# Side-chain substitutions at a nanobody interface with a bacterial PIN-family toxin

The target, a putative PIN-family toxin component of a bacterial toxin-antitoxin system, presents a largely helical site where nonpolar side chains lie among glutamines and charged residues. A binder must cover the nonpolar surface without stripping water from polar groups that it cannot partner. All structures here are predictions, and every change in binding is a computational model's assessment of them, not a measurement.

Target sequence: MKIVLDTNVLISSFLGTGNPRKIIDLWKNGEITLCLSREILQEYFKVLQRLSLTGEKELEEIAQLFATGYHTLFVNQPKNIKINLKNQEDIKLFECAFELKADLIVSGDKSVLNVREYFAIKVLSPTQFIDLYQKKLK

Starting nanobody (VHH) sequence: QVQLQESGGGLVQAGGSLRLSCVASGRTEGEFTDVWFRQAPGKERKFVAAIGLFFTIEAESVKGRFTISRDNAKNTVHLQMNSLKPEDTAVYYCHSTDYDLGPGYWGKGTQVTVSS

Backbone model:
């Protein structure tokens, strides 16, 4: 299963043990593949660098997994797409997902979630993703 | 094919300094993320520091003592190690990844031994 993960979900995974954290744990276990573009990956490392000041042990593990390309698909500069979004900074999620043919975009942001679907790519919240993933394990 | 060669290891007294270098050969243009790892005898390989185009991250255990840097003109990444402690004793490995080119590459390692 190939997903694009909004940076806000990555941030939330460090702040608690809820569904954002469960998604990161699935990736660490090799259960899902992250789709990244250069812009998304740079945003991830900026977040990880800021959070490294907090001394979180798990942050070191996550940083090295991203730094070594663990279980990821990558496109440097995906083709531009036409999509109507309130926040233009969120277009990169859809551009990455479309270029790499991701199955899902996972975001907690209402403006991203309101798209619901872009071609074959569904937009899910972290809770919706975990419910979907756990249902398939049955 | 990219090949990585570490150097600068050796024996040093506690409180001393070493500068490790990792030279990449066969590396074409691209955006590389370079990482130092270390492995003490009988332990798992552990993250030390990473550097990319717009970031550096050091492990908590080495912050303030170790500094990662990169000379792109020479395809070389460095690890400046100051205030060395016996617990820093390990084989130090460099790793380099270009996301555009597929899986990353490992060096063969360089031994660092810190005596009390």
């Amino acid at each position: 299963m190939k997903i694009v993960l909004d940076t806000n979900v990555l941030i939330s995974s460090f702040l608690g043990t809820g569904n954002p954290r469960k998604i990161i744990d699935l990736w660490k276990n090799g259960e899902i593949t992250l789709c990244l573009s250069r812009e998304i990956l740079q945003e991830y490392f900026k977040v990880l660098q800021r959070l490294s000041l907090t001394g979180e042990k798990e942050l070191e593990e996550i940083a090295q997994l991203f730094a070594t390309g663990y279980h990821t698909l990558f496109v440097n500069q995906p083709k531009n797409i036409k999509i109507n979004l309130k926040n233009q900074e969120d277009i990169k999620l859809f551009e990455c997902a479309f270029e790499l043919k991701a199955d899902l975009i996972v975001s907690g942001d209402k403006s991203v979630l309101n798209v619901r679907e872009y071609f074959a790519i569904k937009v899910l919240s972290p809770t919706q993703f975990i419910d979907l993933y756990q249902k398939k394990l049955k | 094919q990219v090949q990585l060669q570490e150097s600068g290891g050796g024996l040093v007294q506690a409180g001393g300094s070493l500068r490790l270098s990792c030279v990449a050969s066969g590396r074409t243009e691209g955006e590389f993320t370079d990482v130092w790892f270390r492995q003490a005898p009988g332990k798992e390989r552990k993250f030390v520091a990473a550097i990319g185009l717009f970031f550096t991250i050091e492990a908590e255990s080495v912050k303030g003592r170790f500094t990662i840097s990169r000379d792109n003109a020479k395809n070389t990444v460095h690890l400046q190690m100051n205030s060395l402690k016996p617990e820093d004793t390990a084989v130090y490995y460099c790793h380099s990844t270009d996301y555009d080119l597929g899986p990353g590459y490992w060096g063969k390692g360089t031994q660092v031994t810190v005596s009390s």

Residues are numbered sequentially along each chain, not by an antibody scheme. Each trial modifies and is compared with the template, the best design up to that point.

## Trial 1: T33L, I57N, Y99I

T33L, I57N and Y99I together are expected to reduce affinity. In the template, CDR1 Thr33 meets target Ala67, and CDR2 Ile57 meets target Gln49 and Ala63. CDR3 Tyr99 lies against target Leu41, Gly69 and Phe74 and hydrogen-bonds to the Phe66 backbone. The variant cannot be placed reliably, but an isoleucine side chain cannot supply that bond, which may contribute.

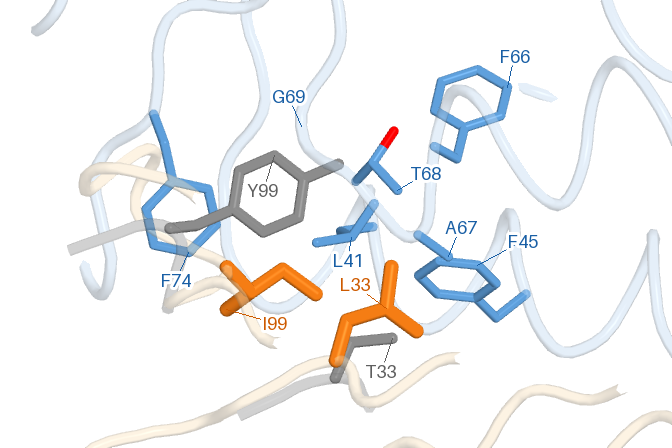
Y99I and T33L, overlaid on the template's pose near target Leu41, Phe66, Ala67 and Phe74, with old side chains gray, new ones orange and target residues blue. In every panel, a dashed line is a polar contact in that particular model; the text counts only contacts that most of the models share.

## Trial 2: V35D, F54W, Y99L

With V35D, F54W and Y99L, the nanobody is predicted to bind worse. Its CDR1 Val35 originally touches target Ala67, and CDR2 Phe54 touches target Gln42. The new geometry is uncertain; a charge beside the alanine and loss of the tyrosine ring are both plausible costs.

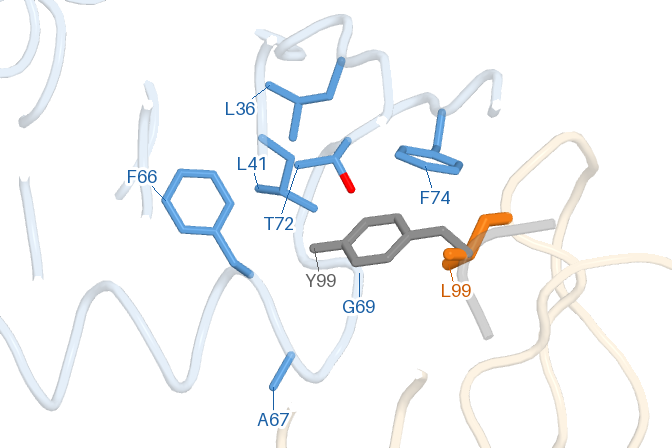
Y99L among target Leu36, Leu41, Phe66 and Phe74.

## Trial 3: E31I, L53D

E31I and L53D are expected to enhance affinity greatly. CDR1 Glu31 gives up a salt bridge with target Arg38, while Ile31 keeps contact with that arginine and reaches target Phe74. In CDR2, Leu53 only grazes target Arg38, and Asp53 has no persistent partner. Nonpolar coverage may therefore be worth more here than the ion pair, although neither substitution is tested alone. Both enter the template.

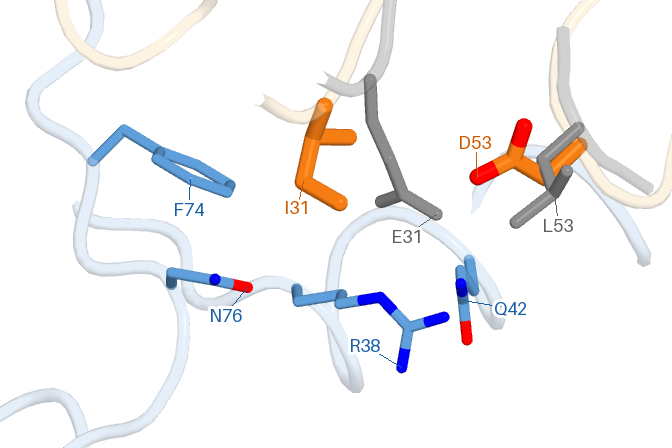
E31I and L53D with target Arg38, Gln42, Phe74 and Asn76.

## Trial 4: A59D, T97S, Y99I

Predicted affinity decreases sharply with A59D, T97S and Y99I. In the template, CDR2 Ala59 rests against target Glu60, and CDR3 Thr97 contacts target Thr68 while bonding to the Ala67 backbone. No dependable pose emerges, so repulsion between acids, a missing threonine methyl and the absent tyrosine remain only possible causes.

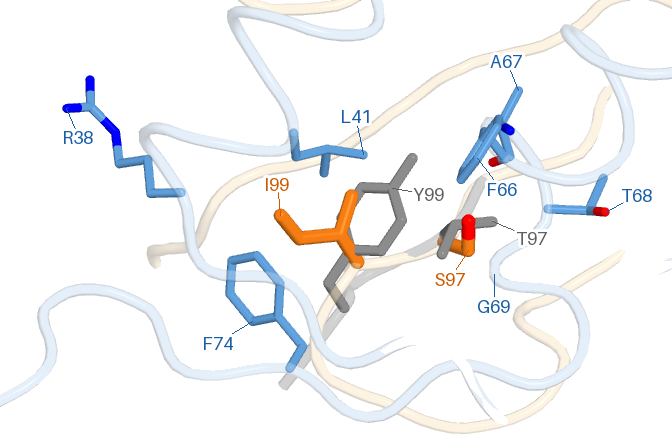
Y99I and T97S, overlaid on the template's pose near target Phe66, Ala67, Thr68 and Phe74.

## Trial 5: F55N, T97V

The F55N, T97V variant is expected to be a much weaker binder. It removes the CDR2 ring lying against target Phe45 and the CDR3 hydroxyl available to the target Ala67 backbone. Its placement is unresolved, and either loss could matter even with binder Tyr99 intact.

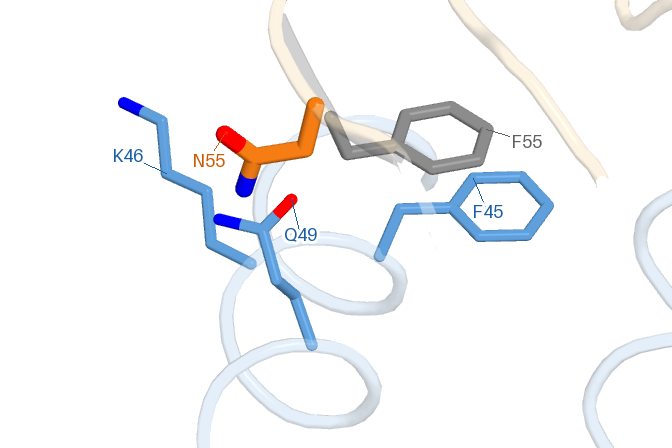
F55N, overlaid on the template's pose beside target Phe45, Lys46 and Gln49.

## Trial 6: F54N, H95T, D100W

Combining F54N, H95T and D100W is predicted to be very harmful. Binder Asn54 retains target Gln42 and adds Lys46, and CDR3 Trp100 touches target Phe74 as the aspartate does. CDR3 Thr95, however, loses the histidine's contact with target Thr68. In CDR1, Ile31 and Val35 disengage while Phe32 meets target Arg38, Leu41 and Gln42, suggesting an unfavorable rearrangement.

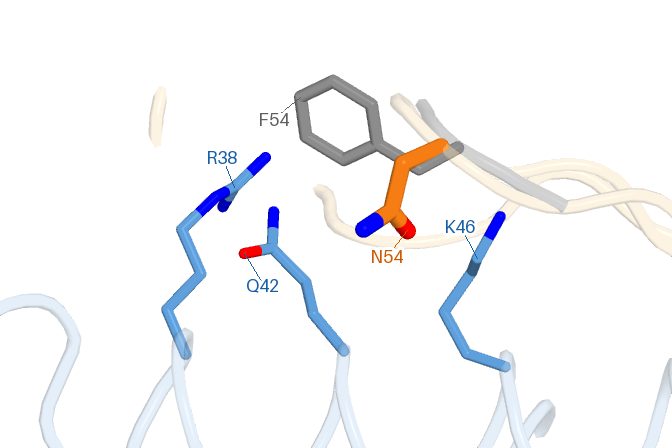
F54N with target Arg38, Gln42 and Lys46.

## Trial 7: T33V, H95R

T33V with H95R is expected to reduce affinity. Binder Val33 keeps target Ala67 and adds Phe45, while binder Arg95 keeps target Thr68 and gains a hydrogen bond to its backbone. These added contacts do not explain the decline.

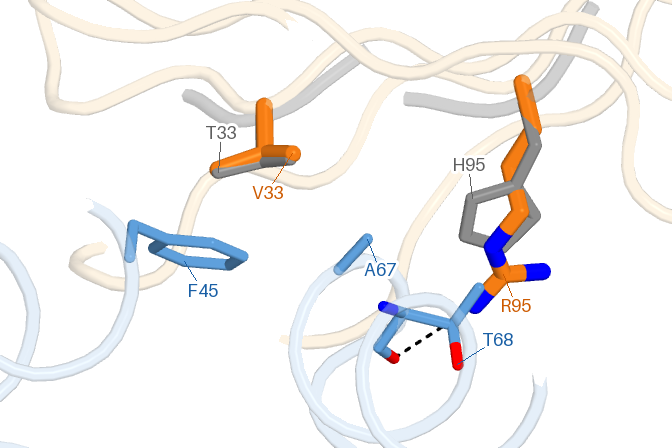
T33V and H95R with target Phe45, Ala67 and Thr68.

## Trial 8: H95T, Y99S

The nanobody carrying H95T and Y99S is predicted to bind far worse. Both CDR3 rings give way to short side chains, which probably cannot cover target Thr68 or span the gap between target Leu41 and Phe74. No reliable structure is available to confirm this.

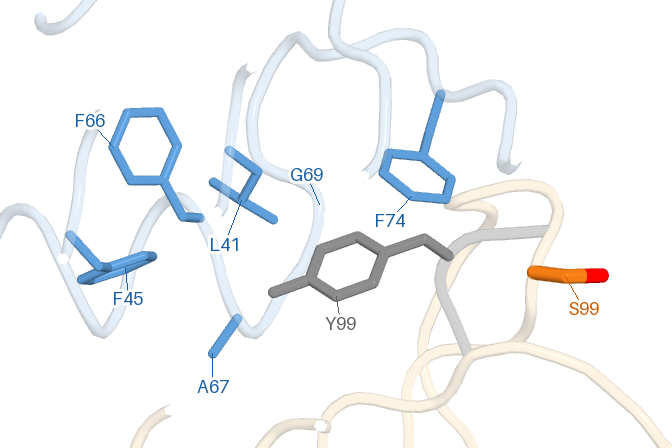
Y99S among target Leu41, Phe66, Gly69 and Phe74.

## Trial 9: F54L, I57T, Y99A

F54L, I57T and Y99A bring a large decrease in predicted affinity. Template Ile57 contacts target Leu48, Gln49 and Ala63, a mostly nonpolar patch that may suit threonine less well. Alanine at binder position 99 lacks both ring and hydroxyl. The variant's own contacts are uncertain.

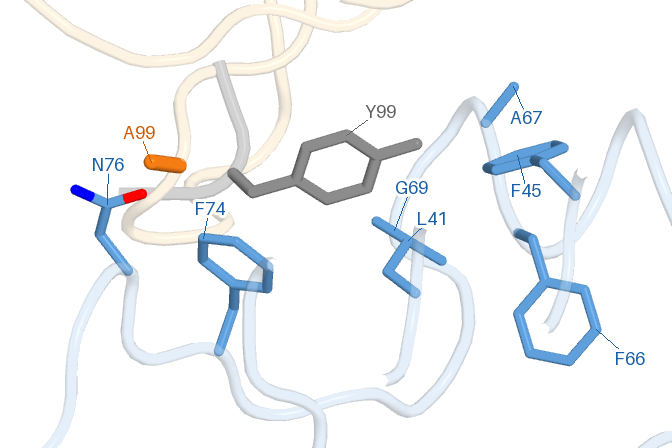
Y99A with target Leu41, Phe66, Gly69 and Phe74.

## Trial 10: A50G, F55L, Y99D

Together, A50G, F55L and Y99D are predicted to be strongly harmful. CDR2 Ala50 only brushes target Ala67, so likelier costs are the lost ring beside target Phe45 and a carboxylate facing target Leu41 and Phe74. The model again settles on no trustworthy arrangement.

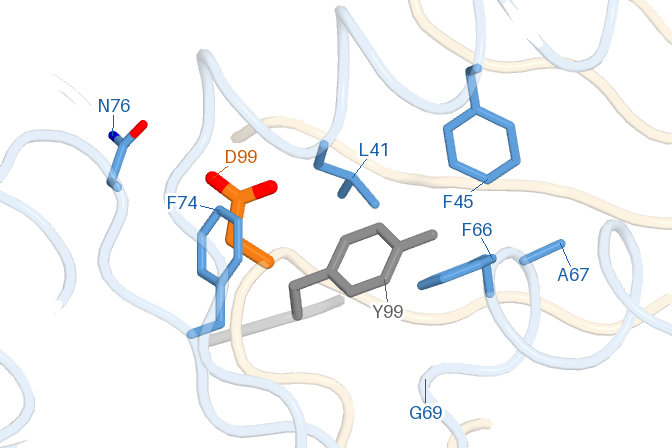
Y99D, overlaid on the template's pose near target Leu41, Phe66 and Phe74.

## Trial 11: G52L, F55Y, G104Q

Predicted affinity increases with G52L, F55Y and G104Q. Neither glycine has a lasting contact, whereas CDR2 Leu52 reaches target Leu41, Gln42 and Phe45, and CDR3 Gln104 meets target Thr68 and bonds to its backbone. Binder Tyr55 keeps target Phe45 and adds Lys46.

Nearby, binder Asp53 gains a hydrogen bond to target Gln42 as binder Phe54 leaves it, and binder Thr33 gains target Phe45 and a bond to the Ala67 backbone. Filling unused space plausibly underlies the joint benefit. All three substitutions are carried forward.

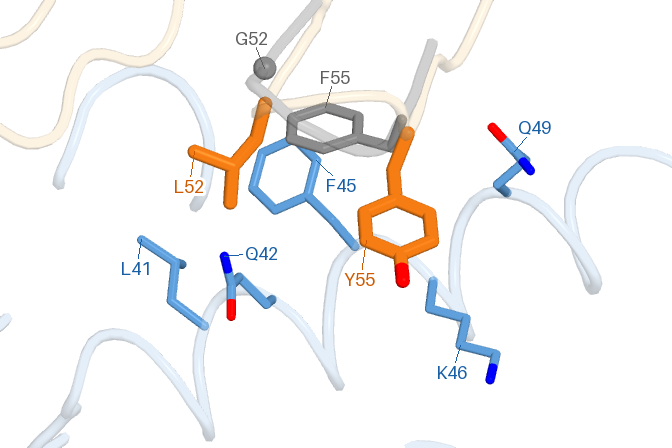
F55Y and G52L with target Leu41, Gln42, Phe45 and Lys46.

## Trial 12: F32Y, T33V, F54E

The F32Y, T33V, F54E variant is expected to be a stronger binder. Its Val33 retains target Phe45 and Ala67 without the threonine's hydrogen bond, and its Val35 loses Ala67. Before and after, binder position 32 has no stable contact and position 54 only skims target Gln49. Valine may suit its nonpolar neighbors, but the contacts offer no clear explanation. The template takes all three substitutions.

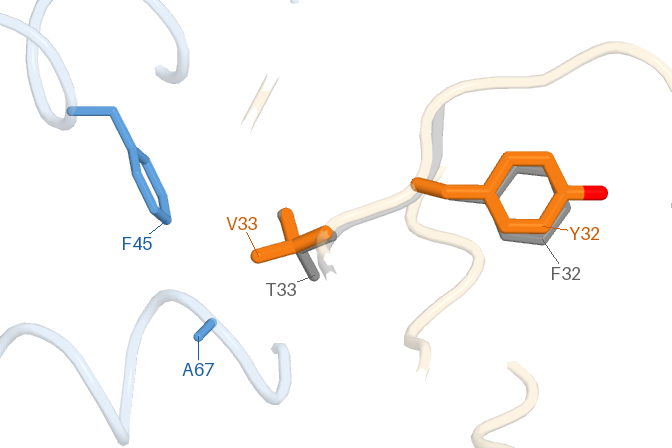
T33V and F32Y with target Phe45 and Ala67.

## Trial 13: I31M, T56A, I57V

I31M, T56A and I57V leave predicted affinity about the same, and the template stands. Binder Met31 trades target Asn76 for Leu41 and Gln42, while binder Asp100 picks up Asn76. CDR2 Ala56 loses the threonine's side-chain bond to target Gln49 but keeps the backbone one, and binder Val57 no longer reaches target Phe45. Gains and losses may cancel.

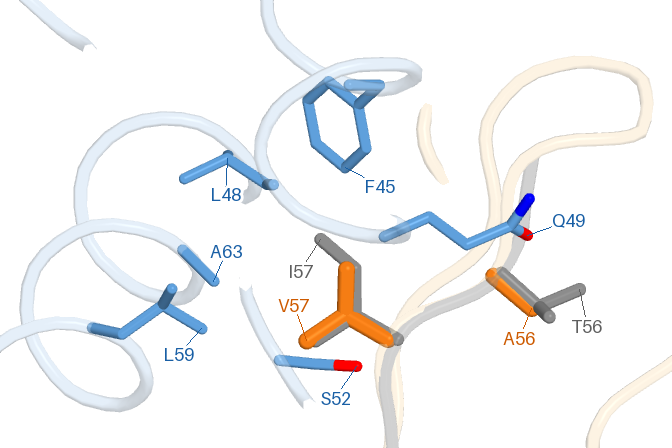
I57V and T56A with target Phe45, Leu48, Gln49 and Ala63.

## Trial 14: I31V, V33L, T97Y

I31V, V33L and T97Y are predicted to be harmless but no improvement, and are not retained. Binder Val31 loses target Asn76, and binder Leu33 adds target Phe66. Binder Tyr97 lies along target Ala67, Thr68 and Gly69 without the threonine's hydrogen bond, while binder His95 and Tyr99 lose packing against target Thr68 and Phe66, respectively. The larger side chains seem mainly to redistribute contact.

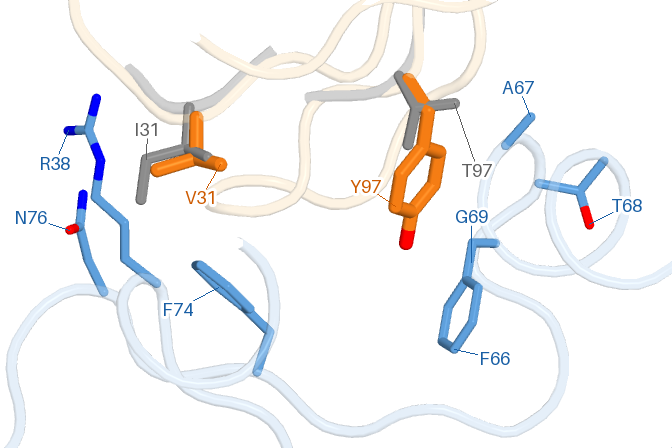
I31V and T97Y with target Arg38, Ala67, Thr68 and Phe74.

## Trial 15: V33I, Y55G, Y99K

V33I, Y55G and Y99K are expected to reduce affinity greatly. Binder Ile33 keeps the valine's partners, but Gly55 scarcely reaches target Phe45. Binder Lys99 still touches target Leu41 and Phe74, yet loses Leu36, Gly69 and Phe66, including the backbone bond. Removal of the two aromatic side chains is the likely cause.

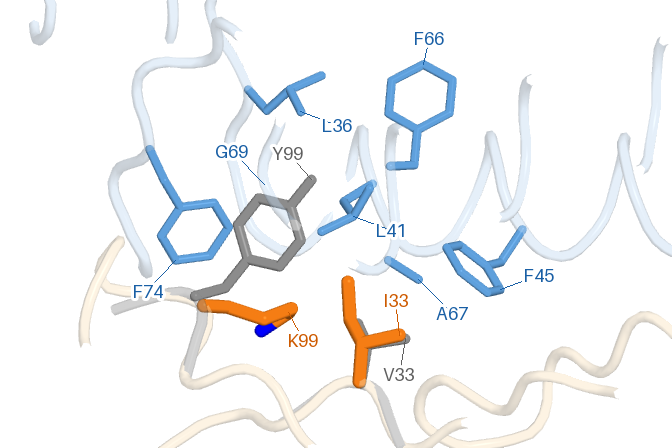
Y99K and V33I with target Leu41, Phe45, Phe66 and Phe74.

## The resulting design: E31I, F32Y, T33V, G52L, L53D, F54E, F55Y, G104Q

The best design is that of trial 12, which includes the substitutions of trials 3 and 11. It is predicted to bind far better than the start, with a confidently modelled interface.

Final sequence: QVQLQESGGGLVQAGGSLRLSCVASGRTEGIYVDVWFRQAPGKERKFVAAILDEYTIEAESVKGRFTISRDNAKNTVHLQMNSLKPEDTAVYYCHSTDYDLGPQYWGKGTQVTVSS

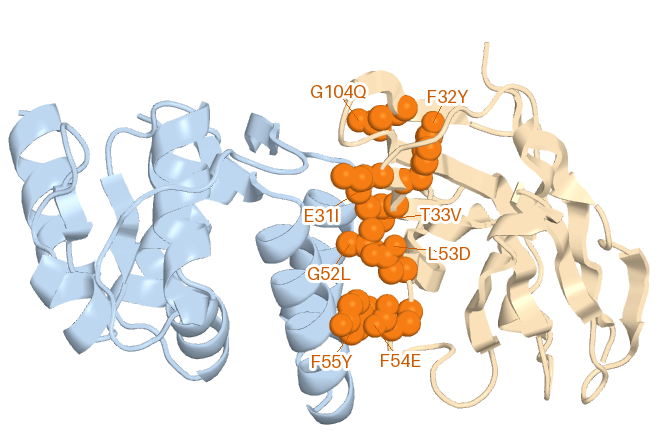
The whole final complex, with the target pale blue, the binder pale orange and side chains that differ from the start as orange spheres.

## What the predictions favor

Because substitutions always come in groups, preferences at single positions are inferences. The most consistent is for tyrosine at binder position 99, which covers target Leu36, Leu41, Phe66 and Phe74 and bonds to the Phe66 backbone. Every variant with an aliphatic, small polar or charged replacement is predicted to bind worse; other aromatics are untested.

Around target Phe45, the predictions favor a binder with an aromatic residue at 55, leucine at 52 and aliphatic residues at 33 and 57. Beside target Arg38 and Phe74, they favor a nonpolar residue at binder position 31 over glutamate. Polar binder groups complete the interface: Asp53 pairs with target Gln42, the Thr56 backbone with target Gln49, and Thr97 and Gln104 with the target backbone at Ala67 and Thr68, although tyrosine appears tolerated at 97.

The predictions argue against removing the binder's rings at 55 and 99 and, less clearly, against replacing its His95. They favor keeping those side chains while extending others into unoccupied space nearby.